The target is a thioesterase domain-containing protein from an unclassified *Kitasatospora*, possibly a single domain of a longer chain. Thioesterases cut thioester bonds, often to release a molecule from the protein that carries it.

Target sequence: MPRKTYRAFDSSPLWGTPVKVDPLRAPALAERLLTLADLASCYAEELIGPDDEECTVMGYCLGAGFALALAEAVSCRIPVTKVVLLDPAELSREQCQIVLNRLAGGRDTDPDAPDIRDIPADQAFSLGTAHLKTRLDETLANLPDAARAELLRMNTSWFGFVLASATAELPRLDVDLRSVFSRDVQGSGFIPLSDGVDRLDVPASEFFSALCGSDLVAALR

The binder is a minibinder of 64 residues, with a long loop at its N-terminus, two helices, and a short strand at its C-terminus.

Starting sequence: MSPLDPPYSLLSNPKKVKEWIRVLRRNIEESERENGYIDYREAVERTKDEVFPDAGFEEVYIYR

Backbone model:
């Protein structure tokens, strides 16, 4: 089964043609810490063709901050008529530490990991990626060097995206911004940015089933 | 699953490490057969999609 978020909106012809934007594909993300605005700039020119007149941007969970950055970058080319945030998530620097520890060793604590919670984010990126390299070299020594380098690139890109998201200042856009939350979200920095807020009284794990079964998909068009 | 669970972590448990290595070695062999050389990025990306098919907490779409 392909992506559930895509499927939820693919059942309606009213949203136009979906184009998935994978923030993790940008080569620079694995090389240095980017802002979400930097990352969005990597995509904005290539996403909009000469016949496109307007667009809607949708972001799910950890993609919400990037969706805002992308909407801002794209708005220089064509009107962004709406941004839809689905169960948008925020990350703290504490949570970035947990992500690093889980990437490196699958556990919430890692006594060998650098403490990245209270240092500049670019230093956190450098120390975290060095730690990931050490762990991959130890665990996967039998793989070709080129395969390990690609695995490091993939893990570094995820960690850099998480850091960029955790350090982002969320833009206030002059666009119709709609957010939908699961029951699990109690408060959010996305709420004061939103022109409309809806809630589905279900846990995050049931969010898309509830969304697809509701009238909300039509209302978010 | 949670947004804090990294979708591409090989190091999360021993069974995933073993599965990843097995699938990756197969995809490296297939890449060499298909291309006449090893495209390591392609092989790693295929392995990611096979071992972690439910990743997607970072999904962003543009509708145009």
């Amino acid at each position: 089964m392909p992506r559930k978020t895509y499927r939820a909106f693919d059942s309606s012809p009213l949203w136009g043609t979906p184009v998935k934007v994978d923030p993790l594909r940008a080569p620079a993300l694995a090389e240095r810490l980017l802002t979400l605005a930097d990352l969005a700039s990597c995509y904005a020119e290539e996403l909009i063709g000469p016949d496109d007149e307007e667009c809607t941007v949708m972001g799910y969970c950890l993609g919400a901050g990037f969706a805002l950055a992308l909407a801002e970058a794209v708005s220089c080319r064509i009107p962004v008529t709406k941004v839809v945030l689905l169960d948008p998530a925020e990350l703290s620097r504490e949570q970035c530490q947990i992500v690093l520890n889980r990437l490196a060793g699958g556990r919430d604590t890692d006594p060998d990991a650098p403490d990245i919670r209270d240092i500049p984010a670019d230093q956190a990126f450098s120390l975290g990626t060095a730690h990931l390299k050490t762990r991959l070299d130890e665990t996967l020594a039998n793989l070709p060097d080129a395969a390990r380098a690609e695995l490091l690139r993939m893990n570094t890109s995820w960690f850099g995206f998480v850091l960029a998201s955790a350090t982002a200042e969320l833009p206030r856009l002059d666009v119709d911004l709609r957010s939908v939350f699961s029951r699990d979200v109690q408060g959010s920095g996305f709420i004061p940015l939103s022109d409309g807020v809806d809630r589905l009284d279900v846990p995050a794990s049931e969010f898309f089933s509830a969304l697809c079964g509701s009238d909300l998909v039509a209302a978010l068009r | 699953m949670s947004p804090l669970d990294p979708p591409y972590s090989l190091l999360s448990n021993p069974k995933k490490v073993k599965e990843w290595i097995r699938v990756l070695r197969r995809n490296i062999e297939e890449s060499e057969r298909e291309n006449g050389y090893i495209d390591y990025r392609e092989a790693v990306e295929r392995t990611k999609d096979e071992v972690f098919p439910d990743a997607g907490f970072e999904e962003v779409y543009i509708y145009r």

The site is broad and mostly hydrophobic. The binder's strand, residues 60 to 63, pairs through its backbone with two target strands, around V19 to V21 and T56 to M58. Its N-terminal loop runs past L62, Q95 and R102, while its helices face a target helix that includes E150, L151, R153 and M154. Charged residues such as R3, D22, D52 and R102 are scattered among the hydrophobic ones.

Each round makes one mutation to the best design so far, called the reference here. Everything below, structures and outcomes alike, comes from computer models; no experiment has yet tested any of it.

## Helix 1, position 21

The first mutation is I21L. I21 sits on the binder's first helix, where its side chain rests against the target's L140. Does swapping it for leucine give tighter or looser binding?

Neither, really: the predicted affinity is about the same, so the starting design stays the reference. L21 leans on L143 instead of L140. Isoleucine and leucine are equally large and equally greasy, so trading one leucine neighbor for another probably changes little.

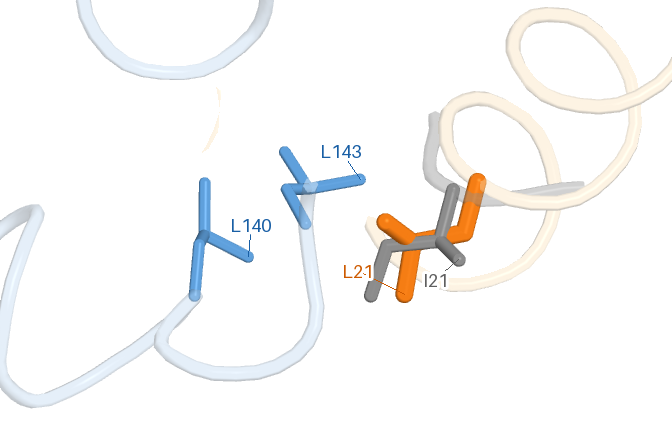
I21L on the binder's first helix, with the old side chain in gray, the new one in orange and the target's L140 and L143 in blue. Here and below, any dashes link polar atoms that lie close in one sampled model; some don't hold up in repeat predictions, and the text doesn't count them.

## The N-terminal loop, position 4

L4 lies in the N-terminal loop. Its side chain touches the target's Q95, and its backbone hydrogen-bonds to R102. The mutation is L4N, which puts a polar side chain in place of a hydrophobic one. True or false: L4N boosts the binder's affinity for the target.

True, and by a large margin in the predictions. L4N is carried forward as the new reference. N4 keeps the backbone bond to R102, and its side chain now meets I98. Elsewhere, the binder's M1 gains L62 and W158, while Y8 gives up L24 and W158. Leucine had only a polar neighbor here, so it may have had little to lose, but these contacts don't explain so large a gain.

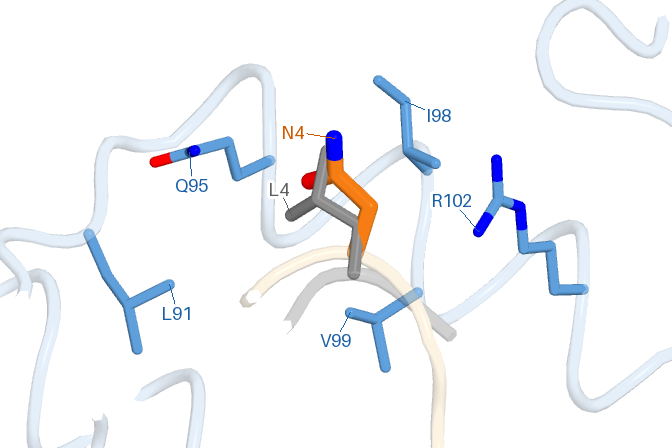
L4N in the binder's N-terminal loop, beside the target's L91, Q95, I98, V99 and R102.

## The loop before the strand, position 54

D54 belongs to the loop leading into the binder's strand and only grazes the target's R3. D54V replaces its negative charge with a small hydrophobic side chain. Would that help or hurt the interaction with the target?

Hurt, according to the model, and the reference is unchanged. V54 lies loosely near R3 and K4. At the other end of the binder, N4 picks up a hydrogen bond to Q95, but M1 loses L62 and W158, and L10 loses L151. The likely reason is charge: an aspartate suits a neighborhood of positive residues, and a valine offers them nothing.

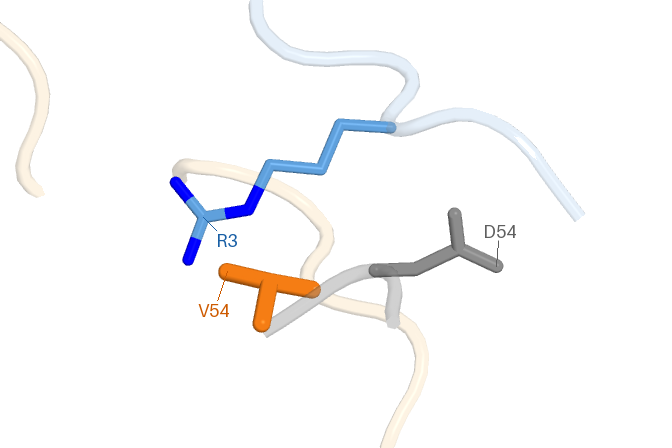
D54V in the loop before the binder's strand, near the target's R3.

## Next to the strand, position 59

E59 comes just before the strand. In the reference it pairs backbone to backbone with the target's Y60 and also touches that residue with its side chain. The mutation is E59R, a full reversal of charge. Is the E59R variant better, worse, or the same as the reference for binding the target?

Worse, by prediction, so E59 stays. R59 makes only loose contact with Y6, D22 and Y60, and the backbone pairing with Y60 is gone. M1 also loses L62 and W158. A positive charge near D22 should be welcome in itself, so the lost pairing is the more likely cost.

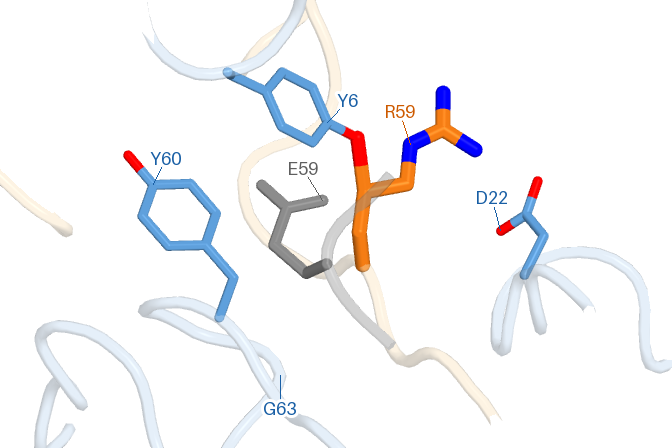
E59R just before the binder's strand, with the target's Y6, D22, Y60 and G63.

## The end of the strand, position 63

Y63 is the last residue of the binder's strand. Its ring sits among the target's F9, D10, W15, P18 and M58, and its backbone pairs with T56. Y63F removes only the hydroxyl group. Tighter or looser?

Neither: the predicted ranking hardly moves, and the reference stands. F63 keeps the pairing with T56 and every side-chain neighbor except D10. The aromatic ring seems to do the work here, with the hydroxyl adding little.

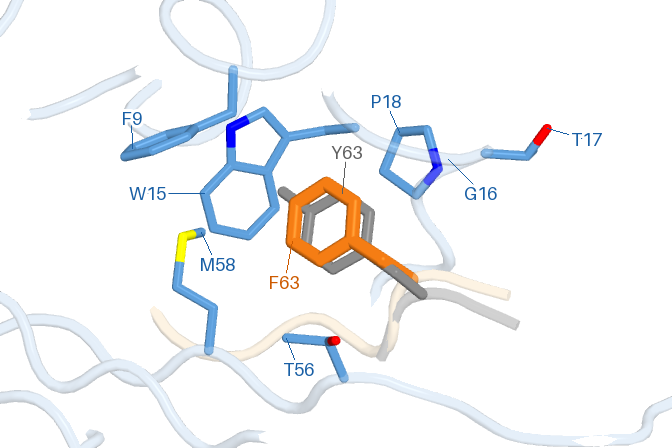
Y63F at the end of the binder's strand, with the target's F9, W15, G16, T17, P18, T56 and M58.

## The start of the strand, position 60

V60 opens the strand. It pairs with the backbone of the target's V21 and sets its side chain against G63, F66 and A67. The mutation V60L makes that side chain larger. True or false: the extra bulk raises affinity.

False; predicted affinity goes down, and valine is kept. L60 still pairs with V21 and holds on to F66 and A67. It even adds V21 and L70 as side-chain neighbors, but it loses G63, and the neighboring Y61 loses V19. The spot is probably a snug one, suited to valine's size.

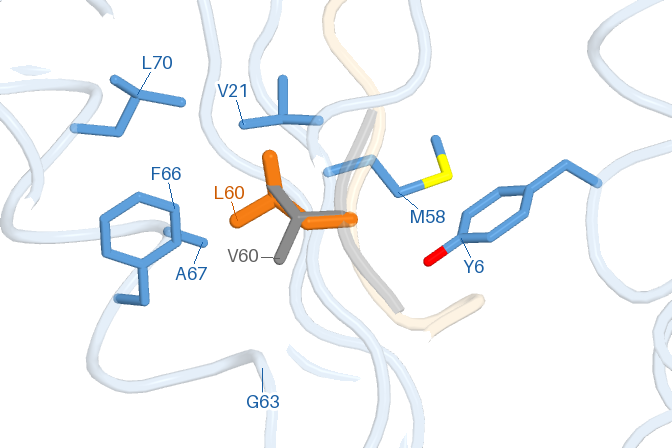
V60L at the start of the binder's strand, with the target's Y6, V21, M58, G63, F66, A67 and L70.

## Position 4 again

The reference now has N4, which touches the target's I98 and hydrogen-bonds to R102 through its backbone. N4F brings in a large aromatic ring. Would it help or hurt?

Hurt, and the predicted loss is large; N4 remains. F4 reaches L62, L91 and Q95, more hydrophobic surface than asparagine met, but the backbone bond to R102 disappears. M1 also loses L62 and W158. L4 had kept that bond and still ranked far below N4, so the bond can't be the whole story. A hydrophobic side chain itself seems to suit this position poorly.

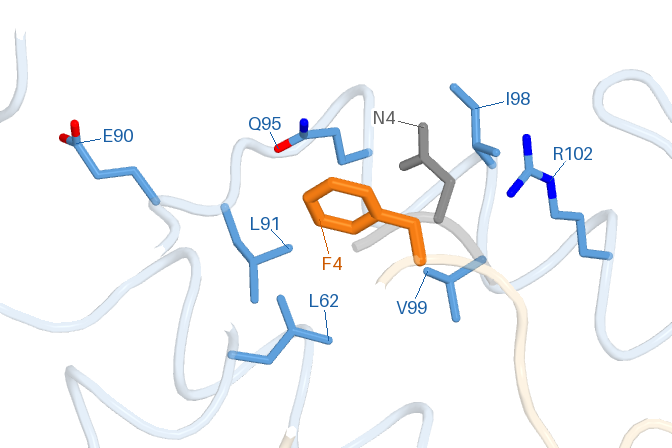
N4F in the N-terminal loop, with the target's L62, E90, L91, Q95, I98, V99 and R102.

## The loop before the strand, position 55

A55 has no steady contact with the target in the reference. A55L gives it a much larger hydrophobic side chain. Can you tell whether this variant is better, worse, or the same as the reference?

Worse, and far worse in the model's ranking, so alanine stays. L55 does no more than brush R3. F57 gains a backbone pairing with L62, but N4 loses its backbone bond to R102, and M1 lets go of L62 and W158. A greasy side chain with only a charged neighbor has little to gain, though that alone hardly accounts for a drop of this size.

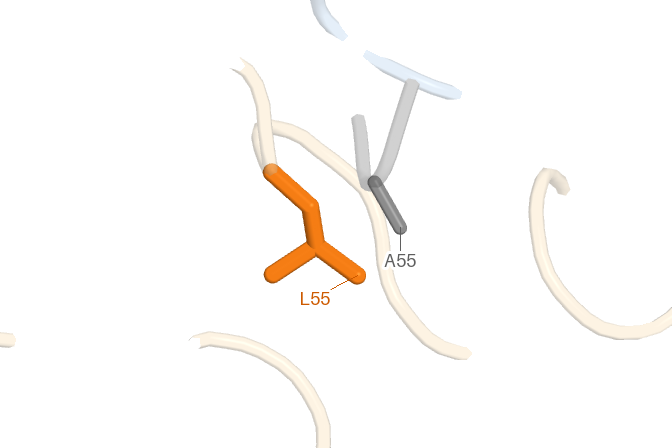
A55L in the loop before the strand, where no target residue is close enough to be drawn.

## Position 59 again

E59 still pairs with the backbone of the target's Y60 and touches its side chain. This time the mutation is E59K, again trading a negative charge for a positive one. Does binding get tighter or looser?

Looser, the model predicts, and the glutamate is retained. K59 forms a salt bridge with D22 and touches Y6 and K20, yet the pairing with Y60 is lost, just as it was with arginine. N4 loses its bond to R102 as well. One new salt bridge apparently doesn't make up for the losses.

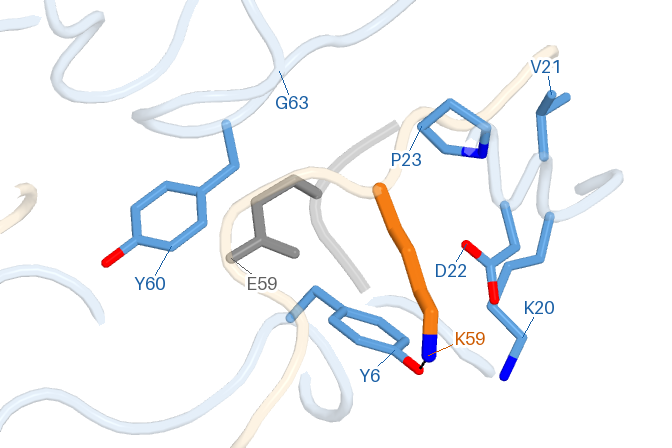
E59K just before the strand, with the target's Y6, K20, V21, D22, P23, Y60 and G63.

## An aromatic in the loop, position 57

F57 sits in the loop before the strand, its ring among the target's D22, P23, L24, W158 and F161. The mutation is F57Y, which adds a hydroxyl. True or false: F57Y improves the binder's affinity.

False; the predicted affinity falls, and F57 stays in the reference. Y57 moves over to Y60 and C61 and pairs through its backbone with L62 and G63, while the binder's E58 takes up P23 and W158. N4 loses its bond to R102, and M1 loses both its contacts. The likeliest reason is polarity, since a hydroxyl gains little in mostly hydrophobic surroundings.

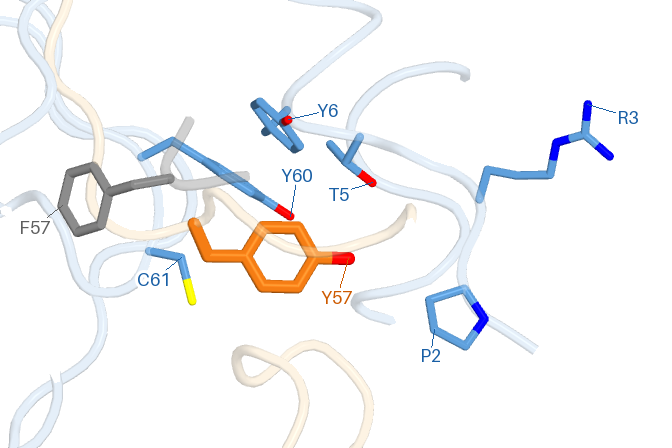
F57Y in the loop before the strand, with the old binder laid onto the new pose and the target's P2, R3, T5, Y6, Y60 and C61.

## The N-terminal loop, position 3

P3, next to N4, lies loosely over the target's L62, A89, L91, Q95 and V99. P3F puts a large aromatic ring there. Would this mutation help or hurt the interaction?

Help: it is predicted to bind better, and P3F joins L4N in the new reference. F3 settles firmly against L62, L91, Q95 and V99. M1 trades W158 for C61, and P7 gains a backbone hydrogen bond to W158. The likely reason is that a broad hydrophobic ring covers this mostly hydrophobic patch better than a small proline does.

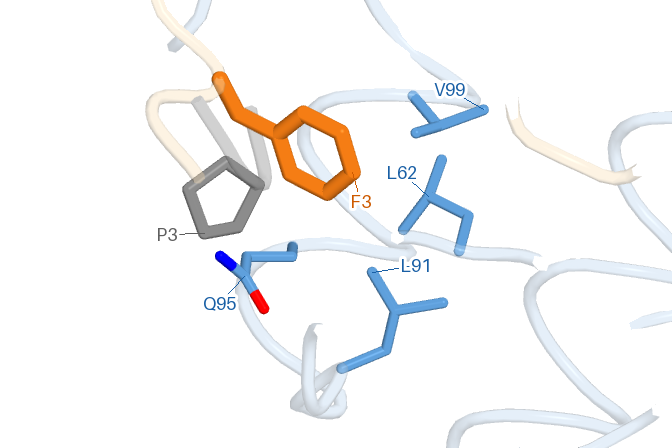
P3F in the N-terminal loop, with the old binder laid onto the new pose and the target's L62, L91, Q95 and V99.

## The middle of the strand, position 61

Y61 pairs with the backbone of the target's M58, and its side chain lies against Y6, P18 and K20. Y61F removes the hydroxyl, the same change made earlier at position 63. Is the variant better, worse, or the same?

Worse, and by a wide margin in the predictions, so tyrosine stays. F61 keeps the pairing and all three neighbors, and even adds D10 and M58. Farther away, M1 loses C61 and P7 loses its bond to W158. Only the hydroxyl has gone, so this position seems to need it, but the contacts don't show why.

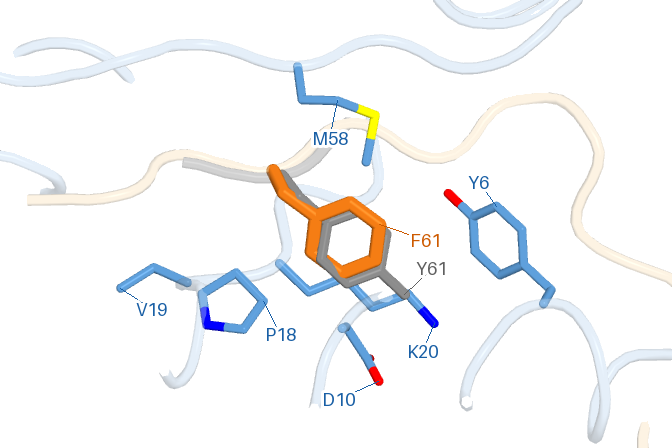
Y61F in the middle of the binder's strand, with the target's Y6, D10, P18, V19, K20 and M58.

## Helix 1, position 20

W20, on the first helix, rests against the target's L151. W20F keeps an aromatic ring but makes it smaller. Is the result tighter or looser?

Looser, by prediction, and the tryptophan is kept. F20 still meets L151, and nearby I21, Y40 and V44 each gain a contact, with L143, P144 and A147. The N-terminal loop loses some of its own, including P7's bond to W158. A smaller ring probably covers less of the hydrophobic surface here.

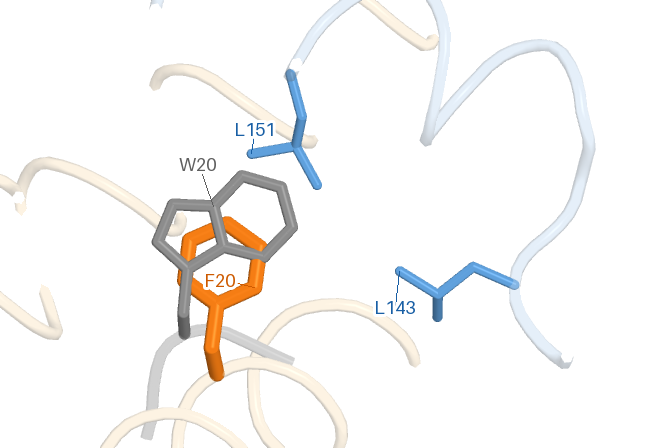
W20F on the binder's first helix, with the target's L143 and L151.

## The N-terminal loop, position 10

L10 also touches the target's L151, from the loop just before helix 1. The mutation is L10F. True or false: a larger aromatic side chain strengthens binding here.

False; affinity is predicted to drop, and L10 remains. F10 holds L151 and adds L140, but F3 loses V99, P7 loses its backbone bond to W158, and L11 loses R135. The bulkier ring may be gaining its extra contact at the expense of the rest of the loop.

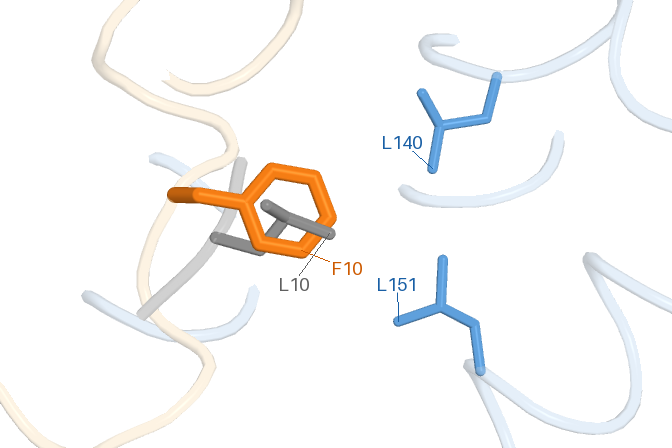
L10F in the N-terminal loop, with the target's L140 and L151.

## The N-terminal loop, position 6

P6 touches the target's I98, V99 and R102. P6L exchanges the rigid proline for a flexible hydrophobic residue. Help or hurt?

Hurt, with a large predicted loss, so the proline stays. L6 leaves all three neighbors and turns up against W158. Around it, D5 loses its salt bridge with R102, N4 loses its backbone bond to the same arginine, and F3 loses L62. Losing that grip on R102 is the likely cost.

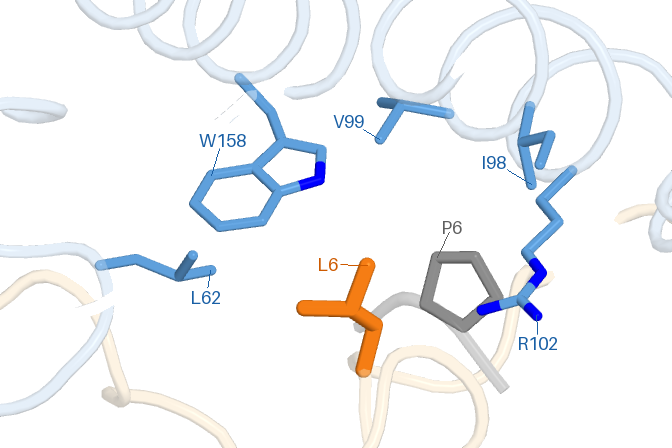
P6L in the N-terminal loop, with the target's L62, I98, V99, R102 and W158.

## Position 4 once more

N4 now holds the target only through its backbone bond to R102. N4L restores the original leucine, this time beside F3. Is the variant better, worse, or the same as the reference?

Worse, and again far worse by prediction; N4 is retained. L4 touches Q95, but the bond to R102 is gone. F3 gains C61 and A89 while losing Q95 and V99. With F3 alongside, as without it, a hydrophobic side chain at position 4 ranks far below asparagine.

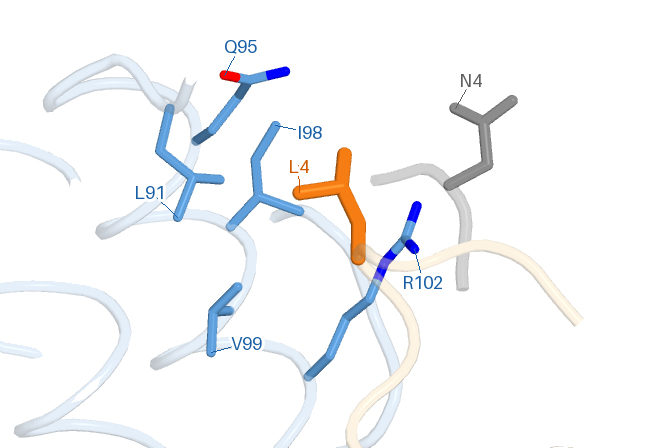
N4L in the N-terminal loop, with the old binder laid onto the new pose and the target's L91, Q95, I98, V99 and R102.

## What this target wants from a binder

The best design overall is the starting sequence with two mutations, L4N and P3F. It is predicted to bind far better than the start.

Final sequence: MSFNDPPYSLLSNPKKVKEWIRVLRRNIEESERENGYIDYREAVERTKDEVFPDAGFEEVYIYR

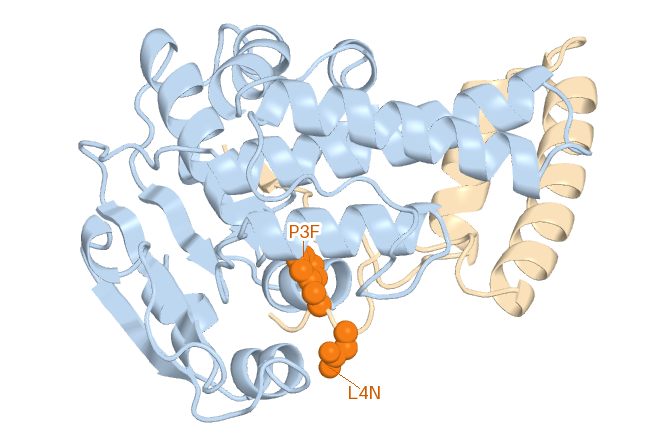
The whole final complex, with the target in pale blue, the binder in pale orange and the side chains that differ from the start, F3 and N4, as orange spheres.

The predictions favor an N-terminal loop with a distinct job at each position. Position 3 wants a broad hydrophobic ring over L62, L91 and V99. Position 4 wants asparagine, and both leucine and phenylalanine are best avoided there. Position 6 favors proline, next to a D5 that can pair with R102. At position 10, leucine is preferred to phenylalanine.

On helix 1, tryptophan at position 20 suits L151 better than phenylalanine does, while position 21 accepts either isoleucine or leucine.

Along the strand, the predictions favor valine at 60 and tyrosine at 61, hydroxyl included. Position 63 needs an aromatic ring, but tyrosine and phenylalanine do equally well. In the loop before it, they favor a negative charge at 54 and 59, a small residue at 55 and phenylalanine at 57. Arginine and lysine both fall short at 59, even with D22 close by.

The broader lesson is that added contacts are a poor guide by themselves. Several mutations gained neighbors and still ranked lower, often as the N-terminal loop lost some of its hold. For this target, the predictions favor filling the hydrophobic patch under position 3 while leaving the backbone bonds and the grip on R102 undisturbed.